Researcher: A phenylalanine on the target's first helix lies beside strands dotted with acidic side chains. That is the site for a nanobody against this nuclease from Oscillatoriales.

The target sequence is: MNLTNLEIFEQLHEAVKGLLWMSESDYTFEALIWEFGEKISLDNEVVLKITKHSLDTPVKVIEFDSFFQWAITPKNWHNSEDADTVNRYQELVRIMKQYLSDLKVYKVGEIEIDVYIIGKTDVGDYAGLATVSIET

The starting nanobody is: EVQLVESGGGVVQPGGSLRLSCAASGFRIIYNDMSWVRQAPGKGPEWVSSINYDNSSTLYADSVKGRFTISRDNSKNTLYLQMNSLRPEDTALYYCAKEAVVRRGYDYSSQGTLVTVSS

Computed backbone of the complex, before any changes:
């Protein structure tokens, strides 16, 4: 019933194929797995180290639902392409909540922000997505 | 710490063969698309070959098709490039790379392994 880390990675990878995070510039998503070899609590310092950012890089943690709220919300003016994109985001959110716990979004840096959407797997590793958000 | 360490380069005569290895640490190649890139003296980087994370797709530059074979061993966390029928124009510093999907291009070591094809 529970997916392996590889199966979770495959689900995420397929779910984001061709999907763009749309900010001031559009970026793809990358599926990722972080395996630490032991149970470890994820915090800002661990995120900075594994993503190869300096330890003084600003990190803002935001709620998973807040980050995706706009992307999963249909609008009356949406055309069929927009509606398909919303459906893809809704499915992505459903998949991530189904297989991951303690979902958080780490926004690393300023203006050109590296975004890591990360949750905990059943075996104590971490899985999620990386993208970029341009926010002035 | 993410590291990629290339080996297996050397000096070989035209028509010869070499097998390059790339040992990865700090991440598992099974979750990543992987590539070989080369840089000849005085030239910019040239993509050589790629293999996707599940081995379902391999791609080659036209200049190496039929001569080079990319492969990997996930249990050893190691990427390979089998190079056959080598030519002088294959002379280059060869790097393996983890393909970055998001903005960063290739994530690879600075070392590489030198292949020299000369008589």
């Amino acid at each position: 019933m529970n997916l392996t880390n590889l199966e979770i990675f495959e689900q995420l990878h397929e779910a984001v194929k061709g999907l763009l995070w749309m900010s001031e510039s559009d970026y793809t998503f990358e599926a990722l797995i972080w395996e630490f070899g032991e149970k470890i609590s994820l915090d800002n310092e661990v995120v900075l180290k594994i993503t190869k950012h300096s330890l003084d890089t600003p990190v803002k943690v935001i709620e998973f639902d807040s980050f995706f709220q706009w992307a999963i919300t249909p609008k009356n003016w949406h055309n069929s392409e927009d509606a398909d994109t919303v459906n893809r985001y809704q499915e992505l959110v459903r998949i991530m909540k189904q297989y991951l716990s303690d979902l958080k979004v780490y926004k690393v840096g300023e203006i050109e922000i590296d975004v890591y959407i990360i949750g905990k797997t059943d075996v104590g590793d971490y899985a999620g997505l990386a993208t970029v958000s341009i926010e002035t | 710490e993410v590291q990629l360490v290339e080996s297996g380069g050397g000096v070989v005569q035209p028509g010869g063969s070499l097998r390059l290895s790339c040992a990865a640490s700090g991440f598992r190649i099974i979750y990543n698309d992987m590539s070989w890139v080369r840089q000849a003296p005085g030239k910019g980087p040239e993509w050589v070959s790629s293999i996707n994370y599940d081995n379902s797709s391999t791609l080659y530059a036209d200049s190496v098709k039929g001569r080079f074979t990319i492969s990997r061993d996930n249990s050893k966390n190691t990427l390979y490039l089998q190079m056959n029928s080598l030519r002088p124009e294959d002379t280059a510093l060869y790097y393996c790379a983890k393909e970055a999907v998001v903005r960063r291009g290739y994530d690879y070591s600075s070392q590489g392994t030198l292949v020299t094809v000369s008589s």

Numbering runs sequentially along each chain, with no antibody scheme. How are edits judged?

Modeller: Each edit's effect is deduced from how a structure predictor rates the interface, so structures and outcomes alike are computed, not measured. Every variant is compared with the working design, the best so far.

Researcher: What does lysine in place of the binder's Val101 do?

Modeller: Val101, in the CDR3 loop, rests against the target's Glu30. Predicted binding is much stronger, and this becomes the working design. Lysine keeps that contact, reaches Leu32 and Ala130, and hydrogen-bonds to the backbone of Ala31. Its length and positive charge probably suit this acidic strand. The binder's Val102 also gains a backbone hydrogen bond to Glu30, although binder Asp33 now sits near that like charge.

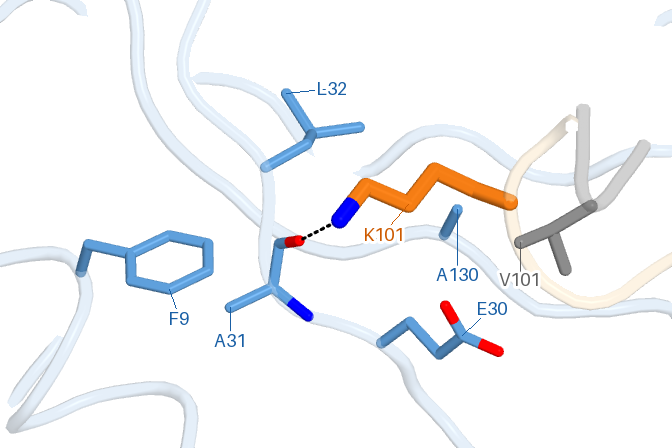
Lysine (orange) in place of Val101 (gray), with the old binder overlaid on the new pose and target Glu30, Ala31, Leu32 and Ala130 in blue. Only one of the repeated predictions is pictured each time, with dashes for its possible hydrogen bonds; the discussion ignores those that don't recur across predictions.

Researcher: And glutamate in place of Asp107?

Modeller: Asp107, late in CDR3, touches the target's Lys52. The modelled interface deteriorates. Both contact and charge persist, so the contacts don't explain the loss.

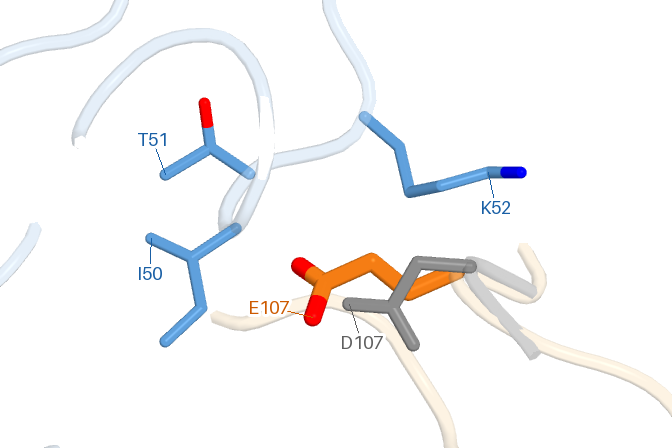
Glutamate in place of Asp107, beside target Ile50, Thr51 and Lys52.

Researcher: What about glutamine in place of Tyr31, with lysine in place of Arg103?

Modeller: Tyr31, in CDR1, lies against target Leu6, Phe9 and Ile33 and hydrogen-bonds to Glu35. Arg103, in CDR3, forms salt bridges with target Glu112 and Asp114 and touches Val132. Predicted binding is far weaker, and the nanobody has no reliable placement. Either edit could be responsible.

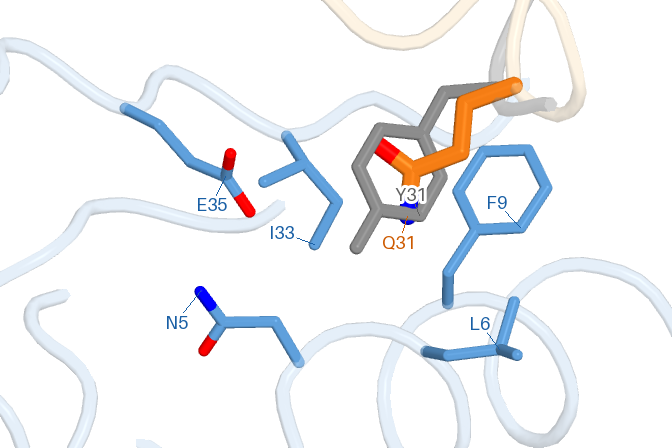
Glutamine in place of Tyr31, overlaid on the earlier pose near target Leu6, Phe9, Ile33 and Glu35.

Researcher: Glycine in place of Tyr31, together with tyrosine in place of Lys101?

Modeller: Tyr31 covers that hydrophobic patch, while Lys101 meets target Glu30, Ala31, Leu32 and Ala130. The modelled interface deteriorates sharply, leaving no trustworthy pose. The ring at one site and the charge at the other go together, so their effects can't be separated.

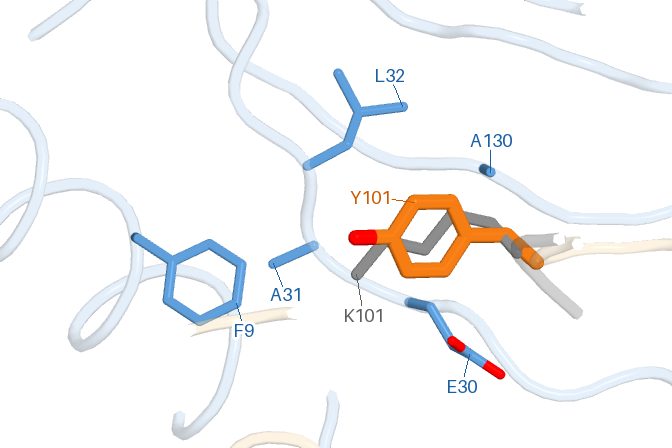
Tyrosine in place of Lys101, overlaid on the earlier pose near target Glu30, Ala31, Leu32 and Ala130.

Researcher: How does lysine in place of Tyr31 fare alone?

Modeller: The tyrosine spans the target's helix at Leu6 and Phe9 and its strand at Ile33. Without it, predicted binding is much weaker, and the pose is uncertain. A flexible, charged side chain seems a poor cover for that nonpolar surface, even with Glu35 nearby.

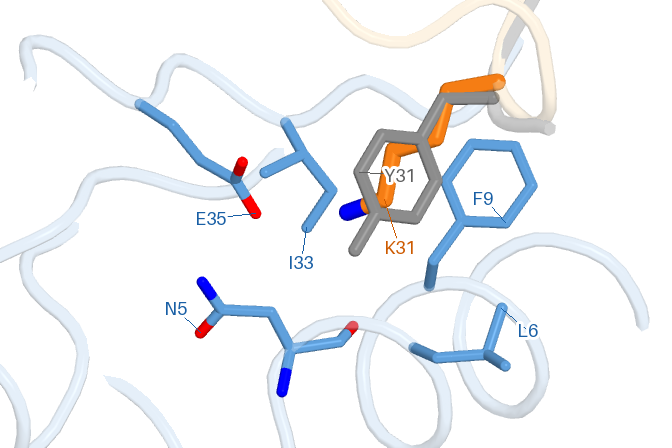
Lysine in place of Tyr31, overlaid on the earlier pose near target Leu6, Phe9, Ile33 and Glu35.

Researcher: Phenylalanine in place of Tyr108?

Modeller: Tyr108, at the end of CDR3, leans on target Lys52. Predicted binding weakens. The ring still meets Lys52, but the binder's Asp107 no longer does, so the hydroxyl may help position this stretch of the loop.

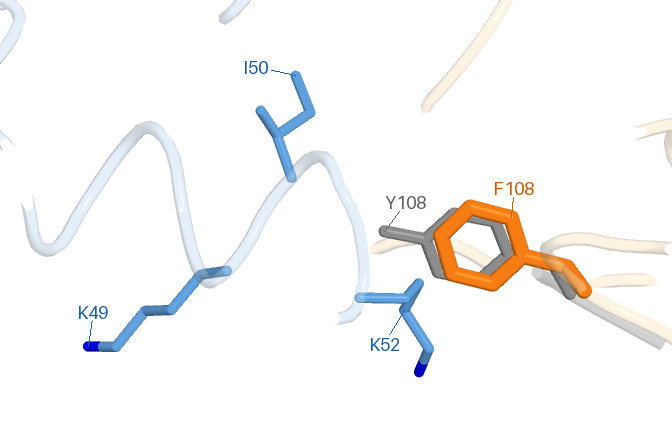
Phenylalanine in place of Tyr108, beside target Lys49, Ile50 and Lys52.

Researcher: What happens with glycine in place of Asn55?

Modeller: Asn55, in CDR2, has no lasting contact with the target. The modelled interface improves, and the edit joins the working design. Glycine makes no steady contact either, while binder Arg103 and Asp107 pack less against target Glu112 and Lys52, respectively. The contacts don't account for the gain; perhaps glycine eases the loop's turn.

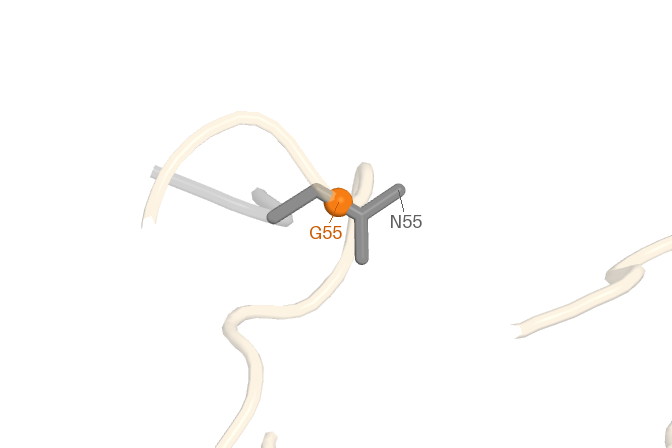
Glycine in place of Asn55, with no target residue near enough to draw.

Researcher: And lysine in place of Ser57?

Modeller: Ser57, also in CDR2, makes no consistent target contact. Predicted binding is essentially unchanged, so serine stays. Lysine finds no partner, which presumably leaves its charge little to do.

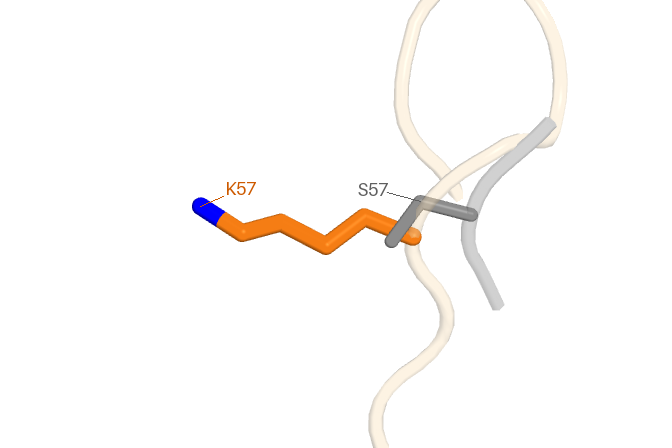
Lysine in place of Ser57, with no target residue within drawing range.

Researcher: Tyrosine in place of Asp107?

Modeller: In the working design, Asp107 only grazes target Lys52. Predicted binding becomes far weaker. Tyrosine grazes it too, but binder Lys101 loses its hold on target Glu30 and Ala31, suggesting a disturbance that travels along CDR3.

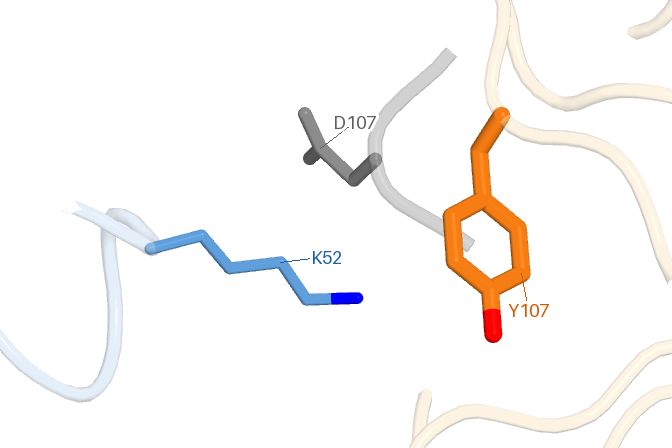
Tyrosine in place of Asp107, beside target Lys52.

Researcher: What does tyrosine in place of Arg104 do?

Modeller: Arg104, in CDR3, hydrogen-bonds to the target's His53 and forms a salt bridge with its Asp114. The modelled interface deteriorates badly. Tyrosine holds no steady contact, and although binder Val102 gains target Val132, Lys101 again lets go of Glu30 and Ala31. Losing a positive charge near an acidic surface may shift the loop.

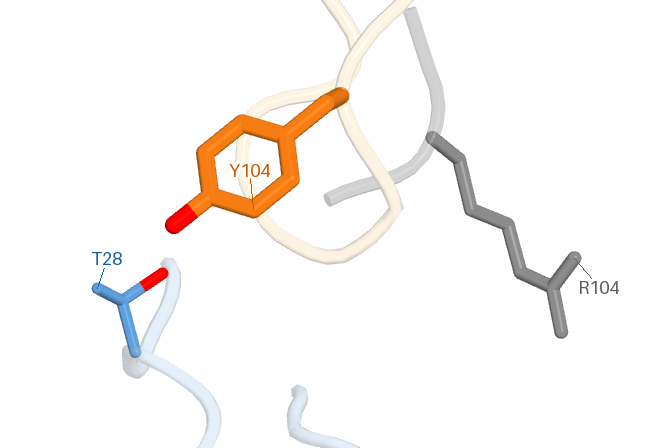
Tyrosine in place of Arg104, with the old binder overlaid on the new pose and target Thr28 drawn.

Researcher: How about serine in place of Asp33, with arginine in place of Ala100?

Modeller: Asp33, in CDR1, sits near the like-charged target Glu30, which Ala100 in CDR3 just brushes. Predicted binding is far stronger, and both edits are carried forward. Serine has no steady contact, while Arg100 forms a salt bridge with target Asp114. Binder Val102 picks up target Val132, and Asp107 returns to Lys52. Less repulsion and a new charge pair are both plausible causes, but neither is isolated.

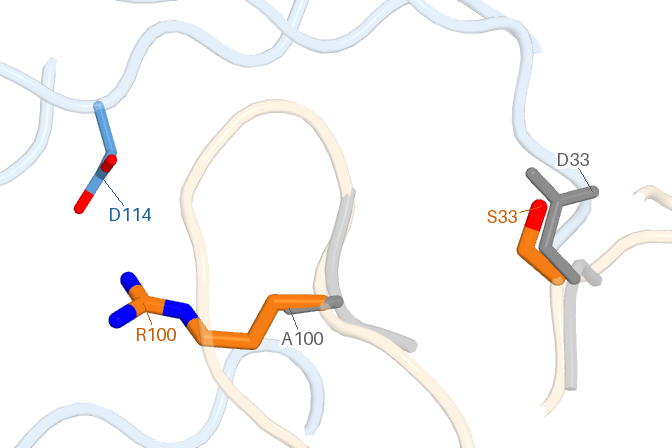
Arginine in place of Ala100 and serine in place of Asp33, with target Asp114.

Researcher: Isoleucine in place of Tyr53?

Modeller: The binder's Tyr53, in CDR2, lies along the target helix at Phe9, Glu10 and His13. There is a large drop in predicted binding. Isoleucine reaches only Phe9, and the binder also loses Arg100's salt bridge and Asp107's contact. A broad ring probably spans the helix better than a short, branched chain.

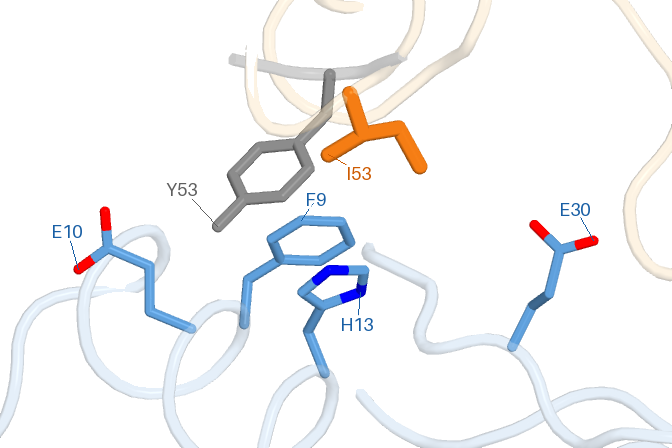
Isoleucine in place of Tyr53, beside target Phe9, Glu10, His13 and Glu30.

Researcher: And leucine in place of Asp107?

Modeller: Asp107 now rests against target Lys52. The modelled interface deteriorates greatly. Leucine makes no stable contact, and binder Arg100, Lys101 and Val102 lose target Asp114, Leu32 and Tyr27, respectively. Since glutamate costs less than tyrosine or leucine, a negative charge here, ideally on a short side chain, may help organize CDR3.

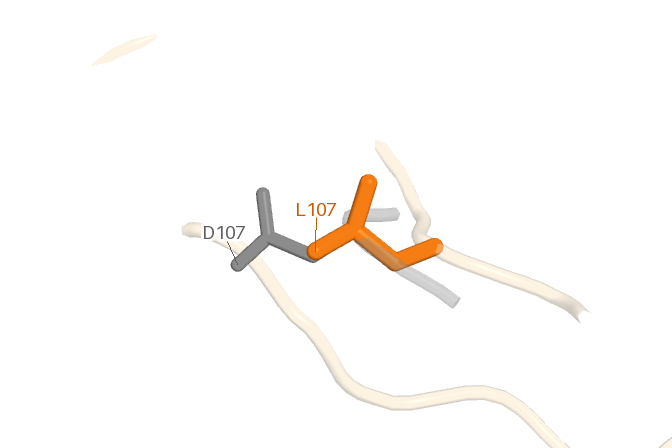
Leucine in place of Asp107, with the old binder overlaid on the new pose and no target residue near enough to draw.

Researcher: What about asparagine in place of Tyr31?

Modeller: Tyr31 touches target Asn5, Leu6, Phe9 and Ile33, with its hydrogen bond to Glu35. Predicted binding is much weaker, and no dependable pose emerges. Asparagine is probably too small and polar for the patch.

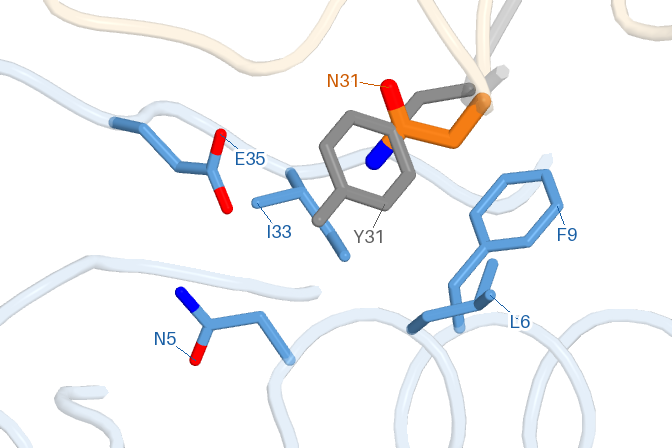
Asparagine in place of Tyr31, with target Asn5, Leu6, Phe9, Ile33 and Glu35.

Researcher: Valine in place of Tyr31?

Modeller: Starting from those same tyrosine contacts, predicted binding is weaker, though less drastically than with asparagine. Valine keeps target Phe9 and Ile33 but gives up Asn5, Leu6 and Glu35. Hydrophobic character seems to preserve the core of the contact, while tyrosine's reach completes it.

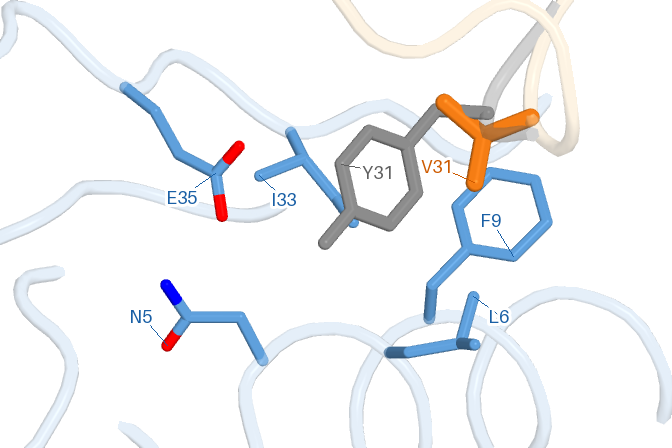
Valine in place of Tyr31, with target Asn5, Leu6, Phe9, Ile33 and Glu35.

Researcher: How does asparagine in place of Val102 fare?

Modeller: Val102 nestles among the target's strands at Tyr27, Glu30, Ala130, Thr131 and Val132, its backbone bonded to Glu30. The modelled interface deteriorates. Asparagine keeps Glu30 and adds hydrogen bonds to Thr28 and the backbone of Ala130, but these apparently don't repay the lost nonpolar packing.

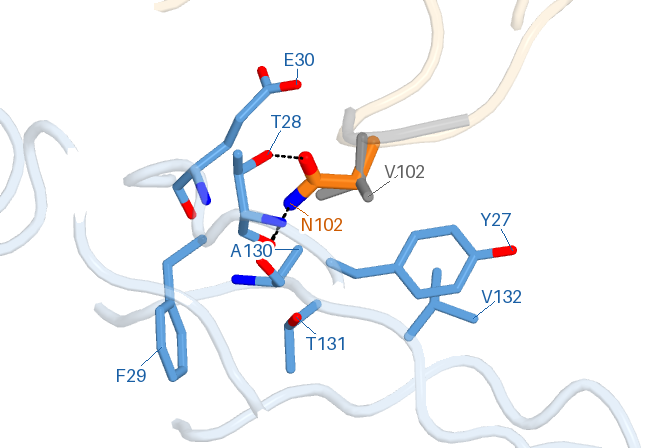
Asparagine in place of Val102, among target Tyr27, Thr28, Glu30, Ala130 and Val132.

Researcher: Phenylalanine in place of Tyr31, with tyrosine in place of Val102?

Modeller: Tyr31 covers the target's Phe9 patch and bonds to Glu35; Val102 sits between target Tyr27 and Val132. Predicted binding falls steeply. Phenylalanine keeps the packing without the hydrogen bond. The new tyrosine bonds to target Tyr116 but loses Tyr27 and Val132, while binder Arg100 parts from Asp114 and Lys101 from Ala31. The missing hydroxyl, crowding in CDR3, or both could be the cause.

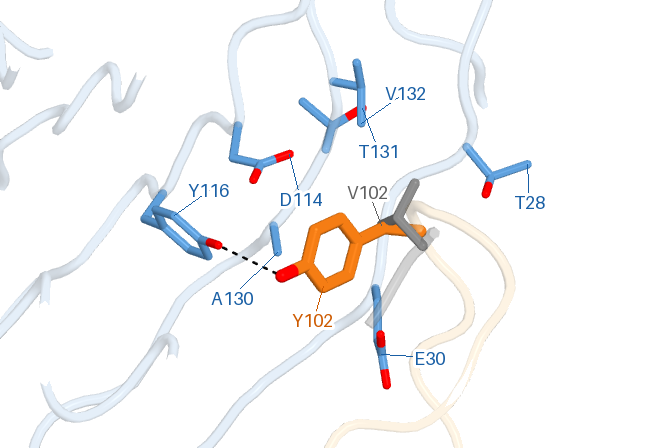
Tyrosine in place of Val102, among target Glu30, Tyr116, Ala130, Thr131 and Val132.

Researcher: And histidine in place of both Val102 and Arg103?

Modeller: Val102 has those strand contacts, while Arg103 pairs with target Glu112 and Asp114 and touches Val132. The modelled interface deteriorates severely. His102 packs widely and hydrogen-bonds to target Thr28, Glu30 and Ala130, but His103 has no steady partner and Arg100 loses its salt bridge. Binder Arg104 takes up both acidic residues, apparently without compensating. Neither edit can be blamed alone.

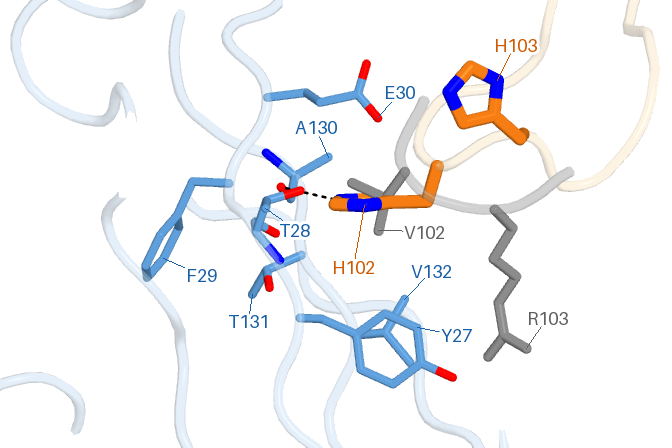
Histidine in place of Val102 and Arg103, near target Thr28, Glu30, Ala130 and Val132.

Researcher: Which design comes out best overall?

Modeller: The one carrying Ser33, Gly55, Arg100 and Lys101. Its predicted binding is far stronger than the starting nanobody's, and its interface is modelled with confidence.

Its sequence is: EVQLVESGGGVVQPGGSLRLSCAASGFRIIYNSMSWVRQAPGKGPEWVSSINYDGSSTLYADSVKGRFTISRDNSKNTLYLQMNSLRPEDTALYYCAKERKVRRGYDYSSQGTLVTVSS

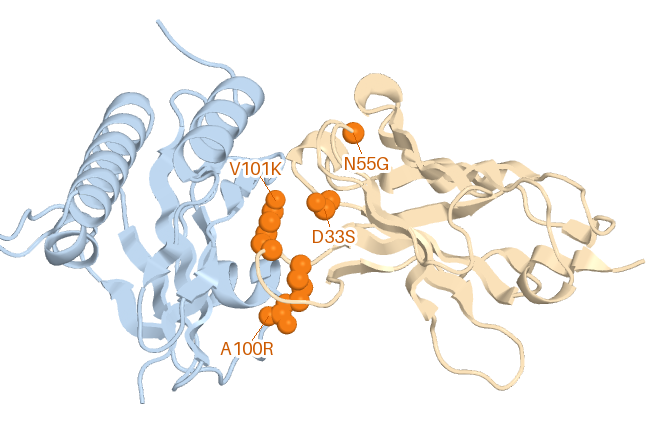
The whole final complex, with the target pale blue, the binder pale orange and side chains that differ from the start as orange spheres.

Researcher: So what does this target want from a binder?

Modeller: The predictions favor aromatic cover around the target's Phe9: tyrosine at binder position 31, reaching Leu6, Ile33 and Glu35, and tyrosine at 53, reaching Glu10 and His13. Against the acidic strands they favor long, positive side chains, with lysine at 101 for target Glu30 and arginine kept at 104. Arginines at 100 and 103 meet the target's Glu112 and Asp114 patch, though the evidence for them comes from paired edits. Position 102 suits a compact, nonpolar valine, and binder Asp107 and Tyr108 suit target Lys52. Away from the contacts, glycine is favored at 55.

They disfavor small or polar replacements for the binder's Tyr31, trading Val102's packing for hydrogen bonds, large uncharged residues at 107 and, less certainly, an acidic side chain close to the target's Glu30.